User: The target is the flagellar motor switch protein FliN from Hippea, possibly a single domain of it.

Target sequence: MNPNREKIKKEFEKYFDIPLKMVFDLATTQVKVKDLLKWKEGDIIETNKMAGEYININIENKPLGMGEVIVLDNKFAIRITNIFTKDDLMELNVK

Starting minibinder: DEQQEVLEKALKAKSADEAEDVLEEAFEKLNQAQAKLNEAEASGKGSKATIEALERLIRSWLVIVIYAWRSLNKMEEEEEEEN

A model of the two together, with the target as the first chain:
Amino acid sequence: MNPNREKIKKEFEKYFDIPLKMVFDLATTQVKVKDLLKWKEGDIIETNKMAGEYININIENKPLGMGEVIVLDNKFAIRITNIFTKDDLMELNVK
Amino acid sequence: DEQQEVLEKALKAKSADEAEDVLEEAFEKLNQAQAKLNEAEASGKGSKATIEALERLIRSWLVIVIYAWRSLNKMEEEEEEEN
Repeated sequence: MNPNREKIKKEFEKYFDIPLKMVFDLATTQVKVKDLLKWKEGDIIETNKMAGEYININIENKPLGMGEVIVLDNKFAIRITNIFTKDDLMELNVK
Repeated sequence: DEQQEVLEKALKAKSADEAEDVLEEAFEKLNQAQAKLNEAEASGKGSKATIEALERLIRSWLVIVIYAWRSLNKMEEEEEEEN
């Protein structure tokens, strides 16, 4: 056991119970003001997101990874399909 | 922005020693934010807005620590595989 790692782990553990906010981005689209003003209940907003495409998983507004929407006991759930590595995060230009 | 600078150091670290230094820097910032929250709560003079801002600051730094932690673990695994 690395003694320095154990010290760091103990310090980290005092923060383990802090809740973090997760957000799952289903899709993003744009709308013109003239179209927005015409919207009523029942209208459908189309997106370019294909069924089965992976969605973004974010934690405190930073990218964590990708997932897919599934249905579990009649509830929406997210299956994590990828957790970003540092190389992934560098390519995403996370700032 | 101090958080962005620390995050970039964590992502660009090229050795486990460098990654550990960045992790320690991120922990220092997290501990400082926690200490400020403790002081505001103990004094009874912290406004609700100040308390909430410090809590957001703690959560933001905690995510940076998590990224640095994962980066360090990954680099140590790679160095062990090469040896």

Model: All structures and outcomes here come from computation, not from experiment.

User: What does changing the binder's isoleucine 58 to tyrosine do?

Model: It is predicted to weaken binding, so the starting design remains the incumbent. In helix 3, isoleucine only grazes the target's Ile18. Tyrosine rests against the target's Tyr15, but binder Gln34 loses that ring, and binder Arg59 and Val63 lose the target's Leu20. The larger side chain may displace its neighbours.

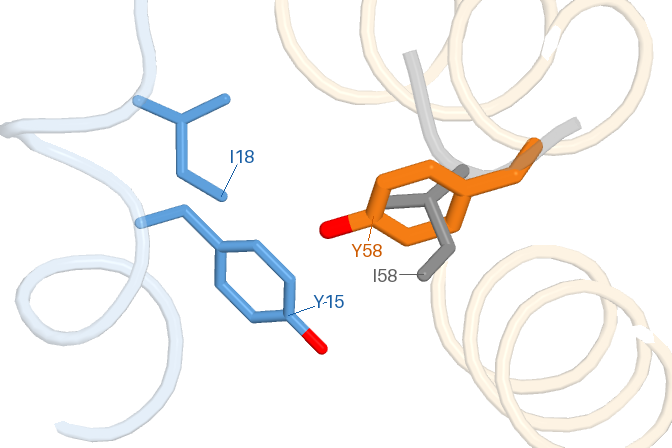
Isoleucine 58 to tyrosine near Tyr15 and Ile18, with the old side chain gray, the new one orange and target residues blue. These views use one predicted model apiece and draw its polar contacts as dashes; the description keeps to bonds found in a majority of the models.

User: What about valine 65 to glutamate, also in helix 3?

Model: This substitution is predicted to be tolerated, with no gain, and valine stays. Both side chains lie against the target's Phe12, so glutamate's methylene groups may stand in for valine's nonpolar surface.

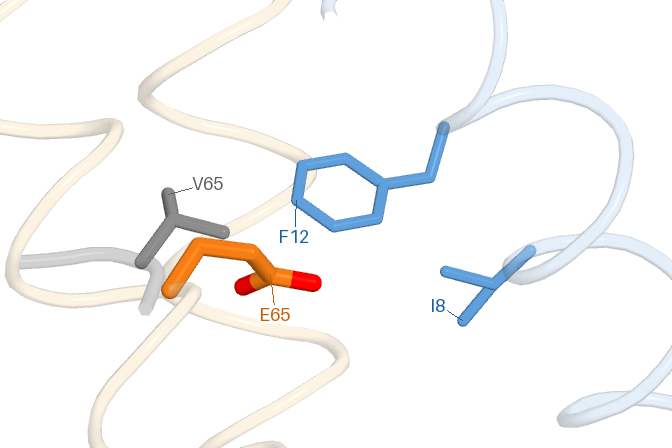
Valine 65 to glutamate, beside target Ile8 and Phe12.

User: And glutamate 8 to lysine with isoleucine 66 to alanine?

Model: The pair is predicted to be damaging and is dropped. Binder position 8 makes no lasting target contact either way. Ile66 brushes the target's Phe12 and Leu20, while alanine brushes only Phe12. Lost nonpolar bulk could be responsible, though the charge reversal cannot be excluded.

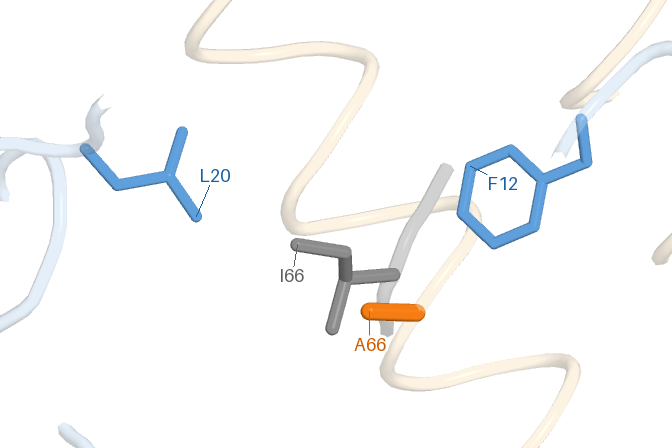
Isoleucine 66 to alanine, with target Phe12 and Leu20.

User: Next, phenylalanine 27 to arginine, valine 63 to leucine and tryptophan 69 to phenylalanine?

Model: Together they are predicted to weaken binding, and the incumbent stands. In helix 2, Arg27 forms a salt bridge with the target's Glu11 but gives up its Ile8. Val63 nestles among the target's Leu20, Ile59, Glu60 and Lys62, whereas leucine retains only Lys62. The smaller ring at 69 loses the target's Arg5. The new charge pair apparently cannot repay the lost packing.

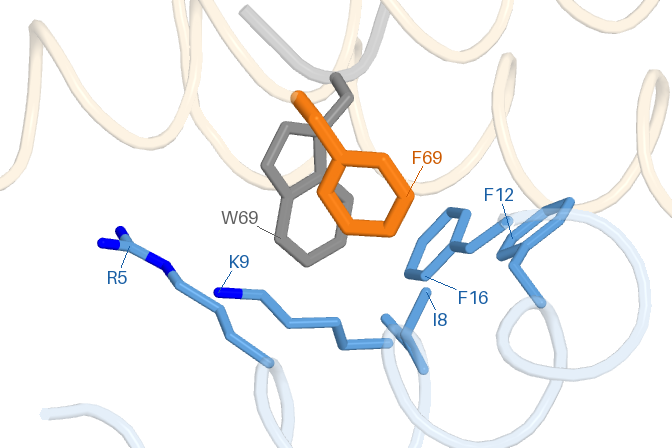
Tryptophan 69 to phenylalanine, among target Arg5, Ile8, Lys9 and Phe12.

User: How does arginine 59 to tyrosine fare?

Model: It is predicted to be damaging, so arginine stays. Binder Arg59 lies along the target's Leu20 and forms a salt bridge with its Glu60. Tyrosine touches the target's Ile18 and Glu60 but leaves Leu20 and has no positive charge to offer, which probably explains the cost.

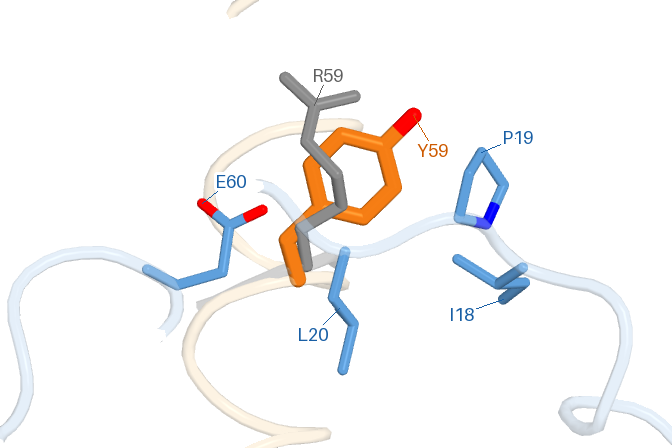
Arginine 59 to tyrosine, near target Ile18, Leu20 and Glu60.

User: Suppose we combine leucine 62 to phenylalanine, serine 71 to tyrosine and methionine 75 to aspartate?

Model: This step is predicted to weaken binding and is not kept. Leu62 sits in a hydrophobic patch formed by the target's Phe12, Tyr15, Ile18 and Leu20, and phenylalanine loses Ile18. Binder positions 71 and 75 previously just skimmed the target's Lys86. Now Tyr71 leans on it and on the target's Leu89, while Asp75 pairs with its charge. Added contacts evidently need not mean a better fit.

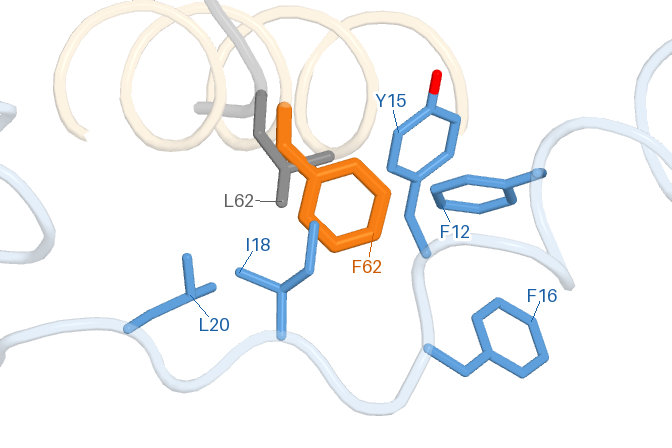
Leucine 62 to phenylalanine, among target Phe12, Tyr15, Ile18 and Leu20.

User: What of leucine 30 to alanine, isoleucine 66 to glutamate and tyrosine 67 to phenylalanine?

Model: These are predicted to weaken binding severely, and are discarded. No reliable bound arrangement emerges, so only the old contacts can be read. Leu30 touched the target's Tyr15, Ile66 lay near its Phe12 and Leu20, and Tyr67 hydrogen-bonded to its Pro63 backbone. Shrinking the leucine, placing a charge near nonpolar groups and removing the hydroxyl could each contribute.

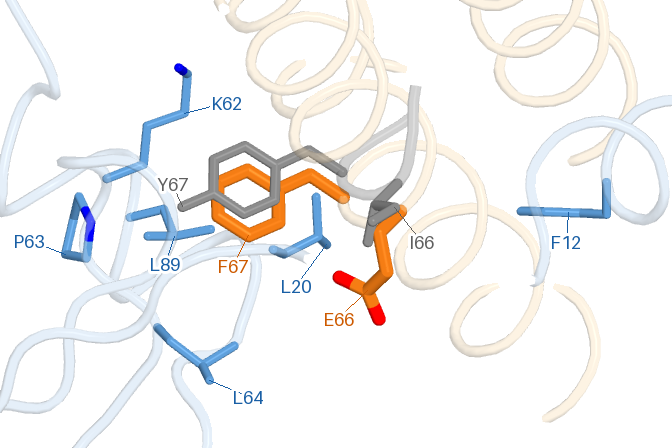
Tyrosine 67 to phenylalanine and isoleucine 66 to glutamate, with target Phe12, Leu20, Lys62 and Pro63.

User: And arginine 70 to serine with leucine 72 to aspartate?

Model: The pair is predicted to be tolerated, without displacing the incumbent. Serine loses arginine's hydrogen bond to the target's Phe84 backbone. Asp72 keeps leucine's contact with the target's Arg5 and adds a salt bridge, but binder Glu76 loses its own bridge to Arg5, so one charge pair seems merely to replace another.

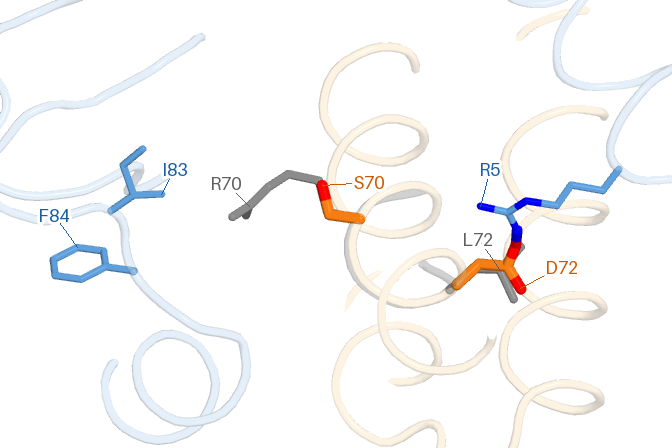
Leucine 72 to aspartate and arginine 70 to serine, with target Arg5, Ile83 and Phe84.

User: How about glutamine 4 to tryptophan, valine 63 to aspartate and tryptophan 69 to leucine?

Model: The combination is predicted to be highly damaging and is set aside. Trp4, in helix 1, trades glutamine's contacts with the target's Val94 and Lys95 for its Asn93. Asp63 keeps only the target's Lys62, and Leu69 loses the target's Arg5 and Ile8. Aspartate plausibly suits valine's partly hydrophobic niche poorly, but the blame cannot be apportioned.

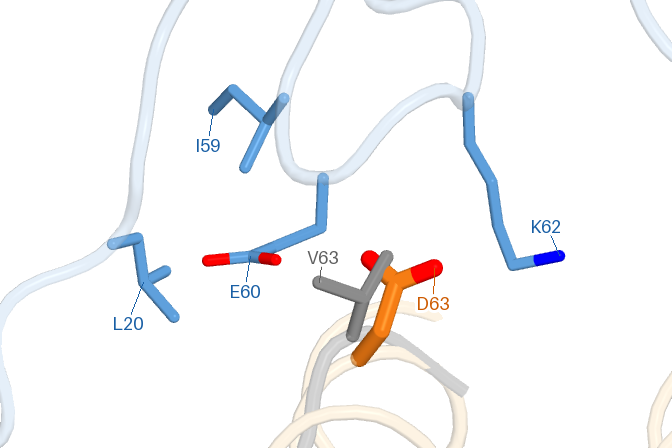
Valine 63 to aspartate, beside target Leu20, Ile59, Glu60 and Lys62.

User: What does arginine 70 to asparagine do?

Model: It is predicted to strengthen binding, and this design becomes the incumbent. Asparagine gives up the hydrogen bond to the target's Phe84 backbone and only grazes its Ile83, while binder Met75 settles against the target's Lys86. With binder Val63 and Ile64 also losing contacts, the gain has no clear explanation.

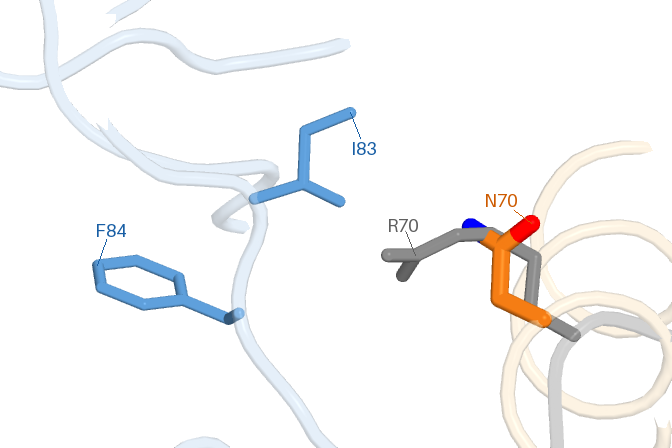
Arginine 70 to asparagine, near target Ile83 and Phe84.

User: Then alanine 10 to leucine, leucine 62 to isoleucine and methionine 75 to phenylalanine?

Model: The trio is predicted to be advantageous, and all are carried forward. Ile62 keeps the target's Tyr15, Ile18 and Leu20 and reaches its Phe12, which leucine no longer touched in the incumbent. Phe75 takes over methionine's contact with the target's Lys86, and Leu10, like alanine, just brushes that lysine. Binder Trp69 loses the target's Ile8 and Phe12. A snugger hydrophobic fit at 62 may help, though no substitution can claim sole credit.

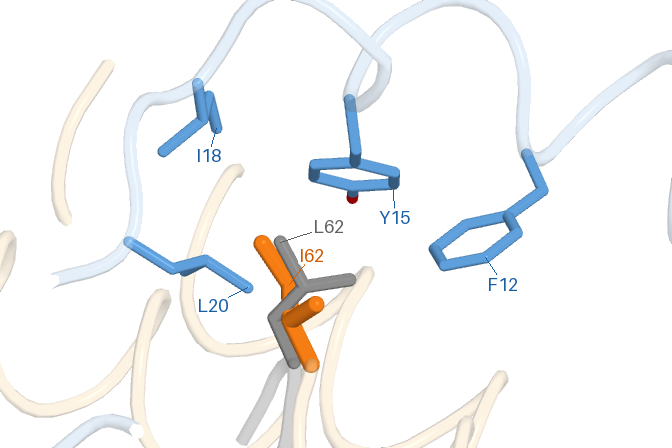
Leucine 62 to isoleucine, among target Phe12, Tyr15, Ile18 and Leu20.

User: What happens with leucine 72 to proline?

Model: Proline is predicted to weaken binding, so leucine remains. Contact with the target's Arg5 becomes marginal, and binder Leu11 and Ser71 lose their hydrogen bonds with its Lys86. Proline lacks the backbone NH that a helix relies on and may distort helix 3.

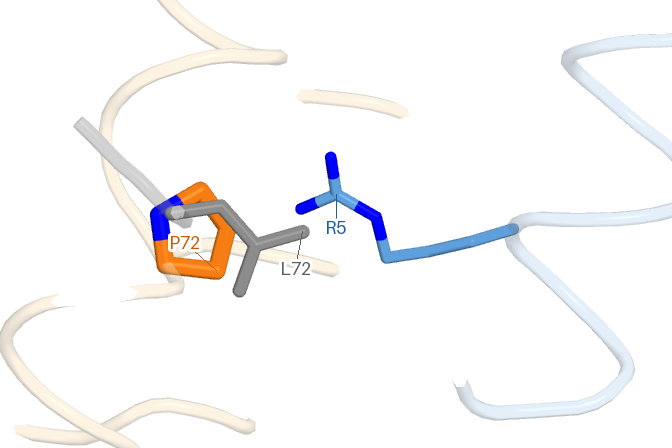
Leucine 72 to proline, beside target Arg5.

User: And glutamate 20 to arginine with serine 71 to tyrosine?

Model: This step is predicted to be very damaging, and the incumbent holds. Arg20 loses glutamate's hydrogen bond to the target's Asn4. Tyr71 still hydrogen-bonds to the target's Lys86, though no longer to its backbone. Binder Phe75 loses that lysine and binder Leu11 loses the target's Leu89, suggesting that the ring crowds this corner, although the charge reversal may matter too.

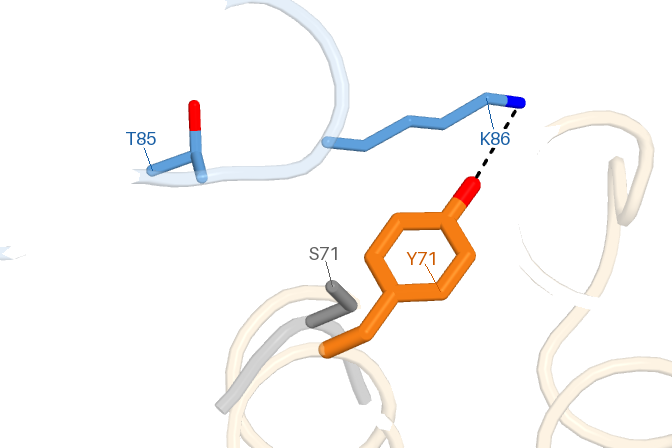
Serine 71 to tyrosine, near target Thr85 and Lys86.

User: What about leucine 11 to phenylalanine with phenylalanine 27 to methionine?

Model: They are predicted to strengthen binding, giving a new incumbent. Phe11 keeps the backbone hydrogen bond to the target's Lys86 and lies against its Leu89 and Met90, while binder Leu10 takes over the packing against Lys86. Binder Leu7 also gains the target's Lys95. Met27 retains the target's Glu11 and Phe12 but releases its Ile8 and Tyr15. Helix 1 may be better seated, though the two effects cannot be separated.

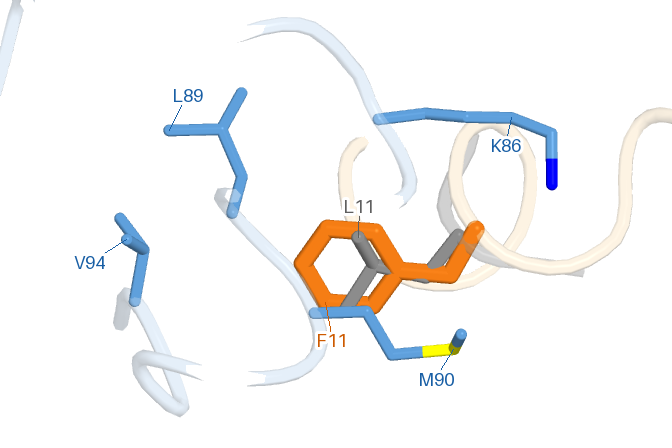
Leucine 11 to phenylalanine, with target Lys86, Leu89, Met90 and Val94.

User: Now valine 63 to leucine, tyrosine 67 to methionine and lysine 74 to valine?

Model: The set is predicted to weaken binding sharply and is rejected. Leu63 exchanges the target's Glu60 for its Leu64. Met67 also reaches that leucine, but loses tyrosine's contact with the target's Lys62 and hydrogen bond to its Pro63 backbone. Val74 loses the target's Thr85. Both steps that remove the Tyr67 hydroxyl fare badly, hinting at its importance without isolating it.

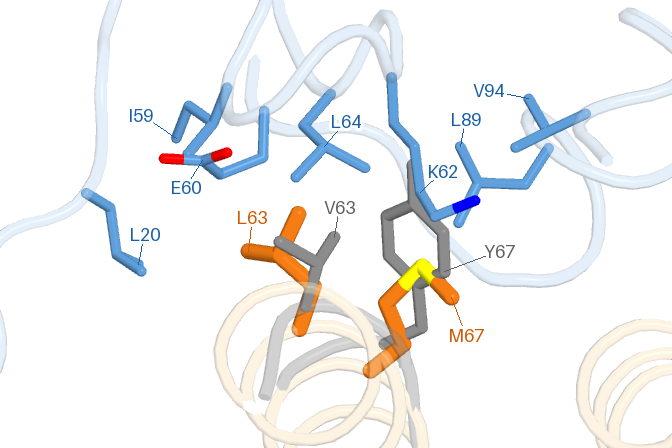
Valine 63 to leucine and tyrosine 67 to methionine, with target Ile59, Glu60, Lys62, Leu64 and Leu89.

User: Does the binder's lysine 14 to glutamate matter?

Model: It is predicted to leave binding about the same, and lysine stays. Neither side chain keeps a contact with the target from this loop, which probably makes the charge unimportant.

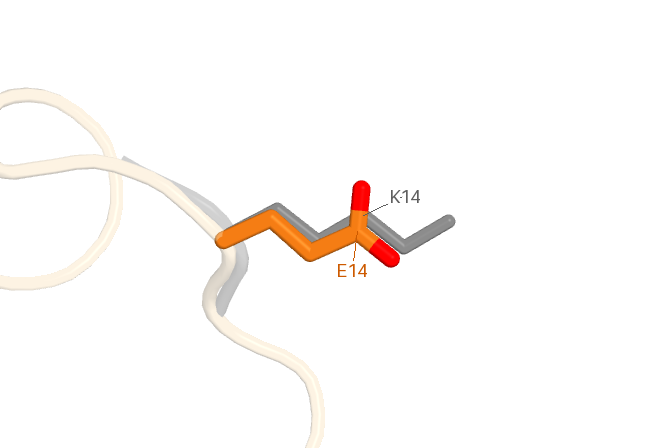
Lysine 14 to glutamate, with no target residue close enough to draw.

User: And isoleucine 58 to valine?

Model: Valine is predicted to be tolerated but is not adopted. In the incumbent, Ile58 touches the target's Tyr15, and valine does likewise. Given the tyrosine result, a compact branched side chain seems sufficient here.

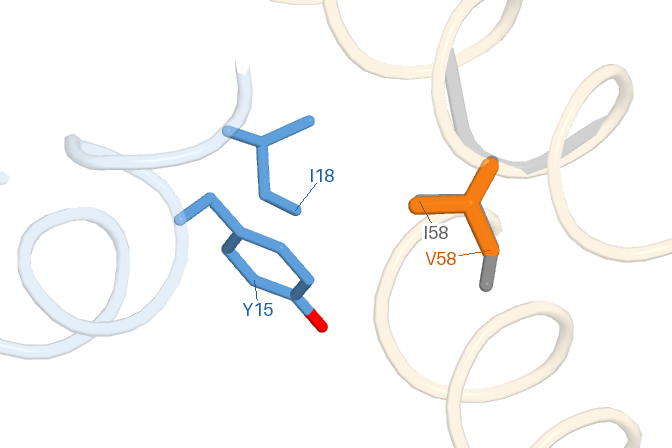
Isoleucine 58 to valine, near target Tyr15 and Ile18.

User: What if isoleucine 58 to valine comes with aspartate 17 to lysine and glutamate 55 to glutamine?

Model: That is predicted to be neutral too, leaving the incumbent in place. Val58 again meets the target's Tyr15, and binder positions 17 and 55 have no persistent partner before or after.

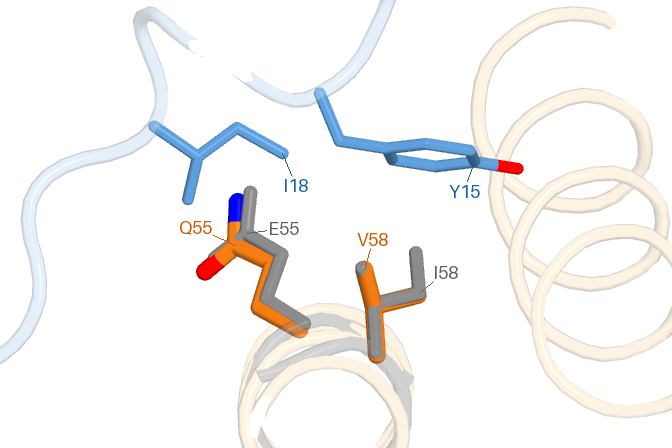
Isoleucine 58 to valine and glutamate 55 to glutamine, with target Tyr15 and Ile18.

User: How about glutamine 4 to glycine with glutamate 24 to serine?

Model: The pair is predicted to be tolerated and is not retained. Gln4 by now only skims the target's Lys95, and glycine loses even that. Ser24 gives up glutamate's hydrogen bond to the target's Asn4 and most contact with its Ile8, so these interactions appear dispensable.

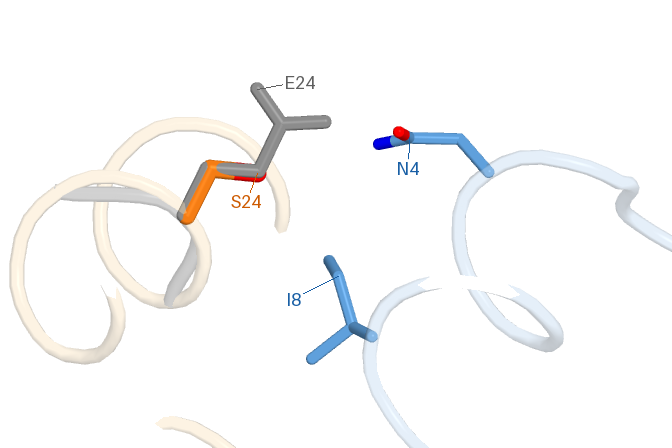
Glutamate 24 to serine, near target Asn4 and Ile8.

User: Which design is best overall?

Model: The incumbent carrying Leu10, Phe11, Met27, Ile62, Asn70 and Phe75, which is predicted to bind far more strongly than the start.

Final sequence: DEQQEVLEKLFKAKSADEAEDVLEEAMEKLNQAQAKLNEAEASGKGSKATIEALERLIRSWIVIVIYAWNSLNKFEEEEEEEN

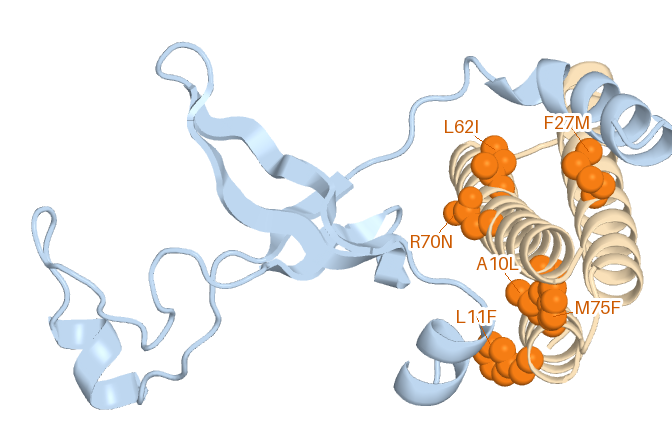
The final complex, with the target pale blue, the binder pale orange and side chains that differ from the start as orange spheres.

User: What does this target want from a binder?

Model: The predictions favor nonpolar cover for the target's Phe12, Tyr15, Ile18 and Leu20, supplied by binder Met27, Leu30 and Ile62, with isoleucine or valine at 58. Around the target's Lys86, Leu89 and Met90, they favor large hydrophobic side chains at binder positions 10, 11 and 75, beside a small Ser71.

Along helix 3, they support Arg59 opposite the target's Glu60, a compact Val63, Tyr67 bonding to the target's Pro63 backbone, Trp69 against the target's Arg5 and Lys9, and asparagine over arginine at 70. Charge seems to matter little at binder positions 14, 17 and 55.

They disfavor tyrosine at 58 or 59 and proline at 72. Less certainly, since these substitutions appear only in combinations, they argue against arginine at 20 or 27, phenylalanine at 62, tyrosine at 71, and replacing Val63, Ile66, Tyr67 or Trp69.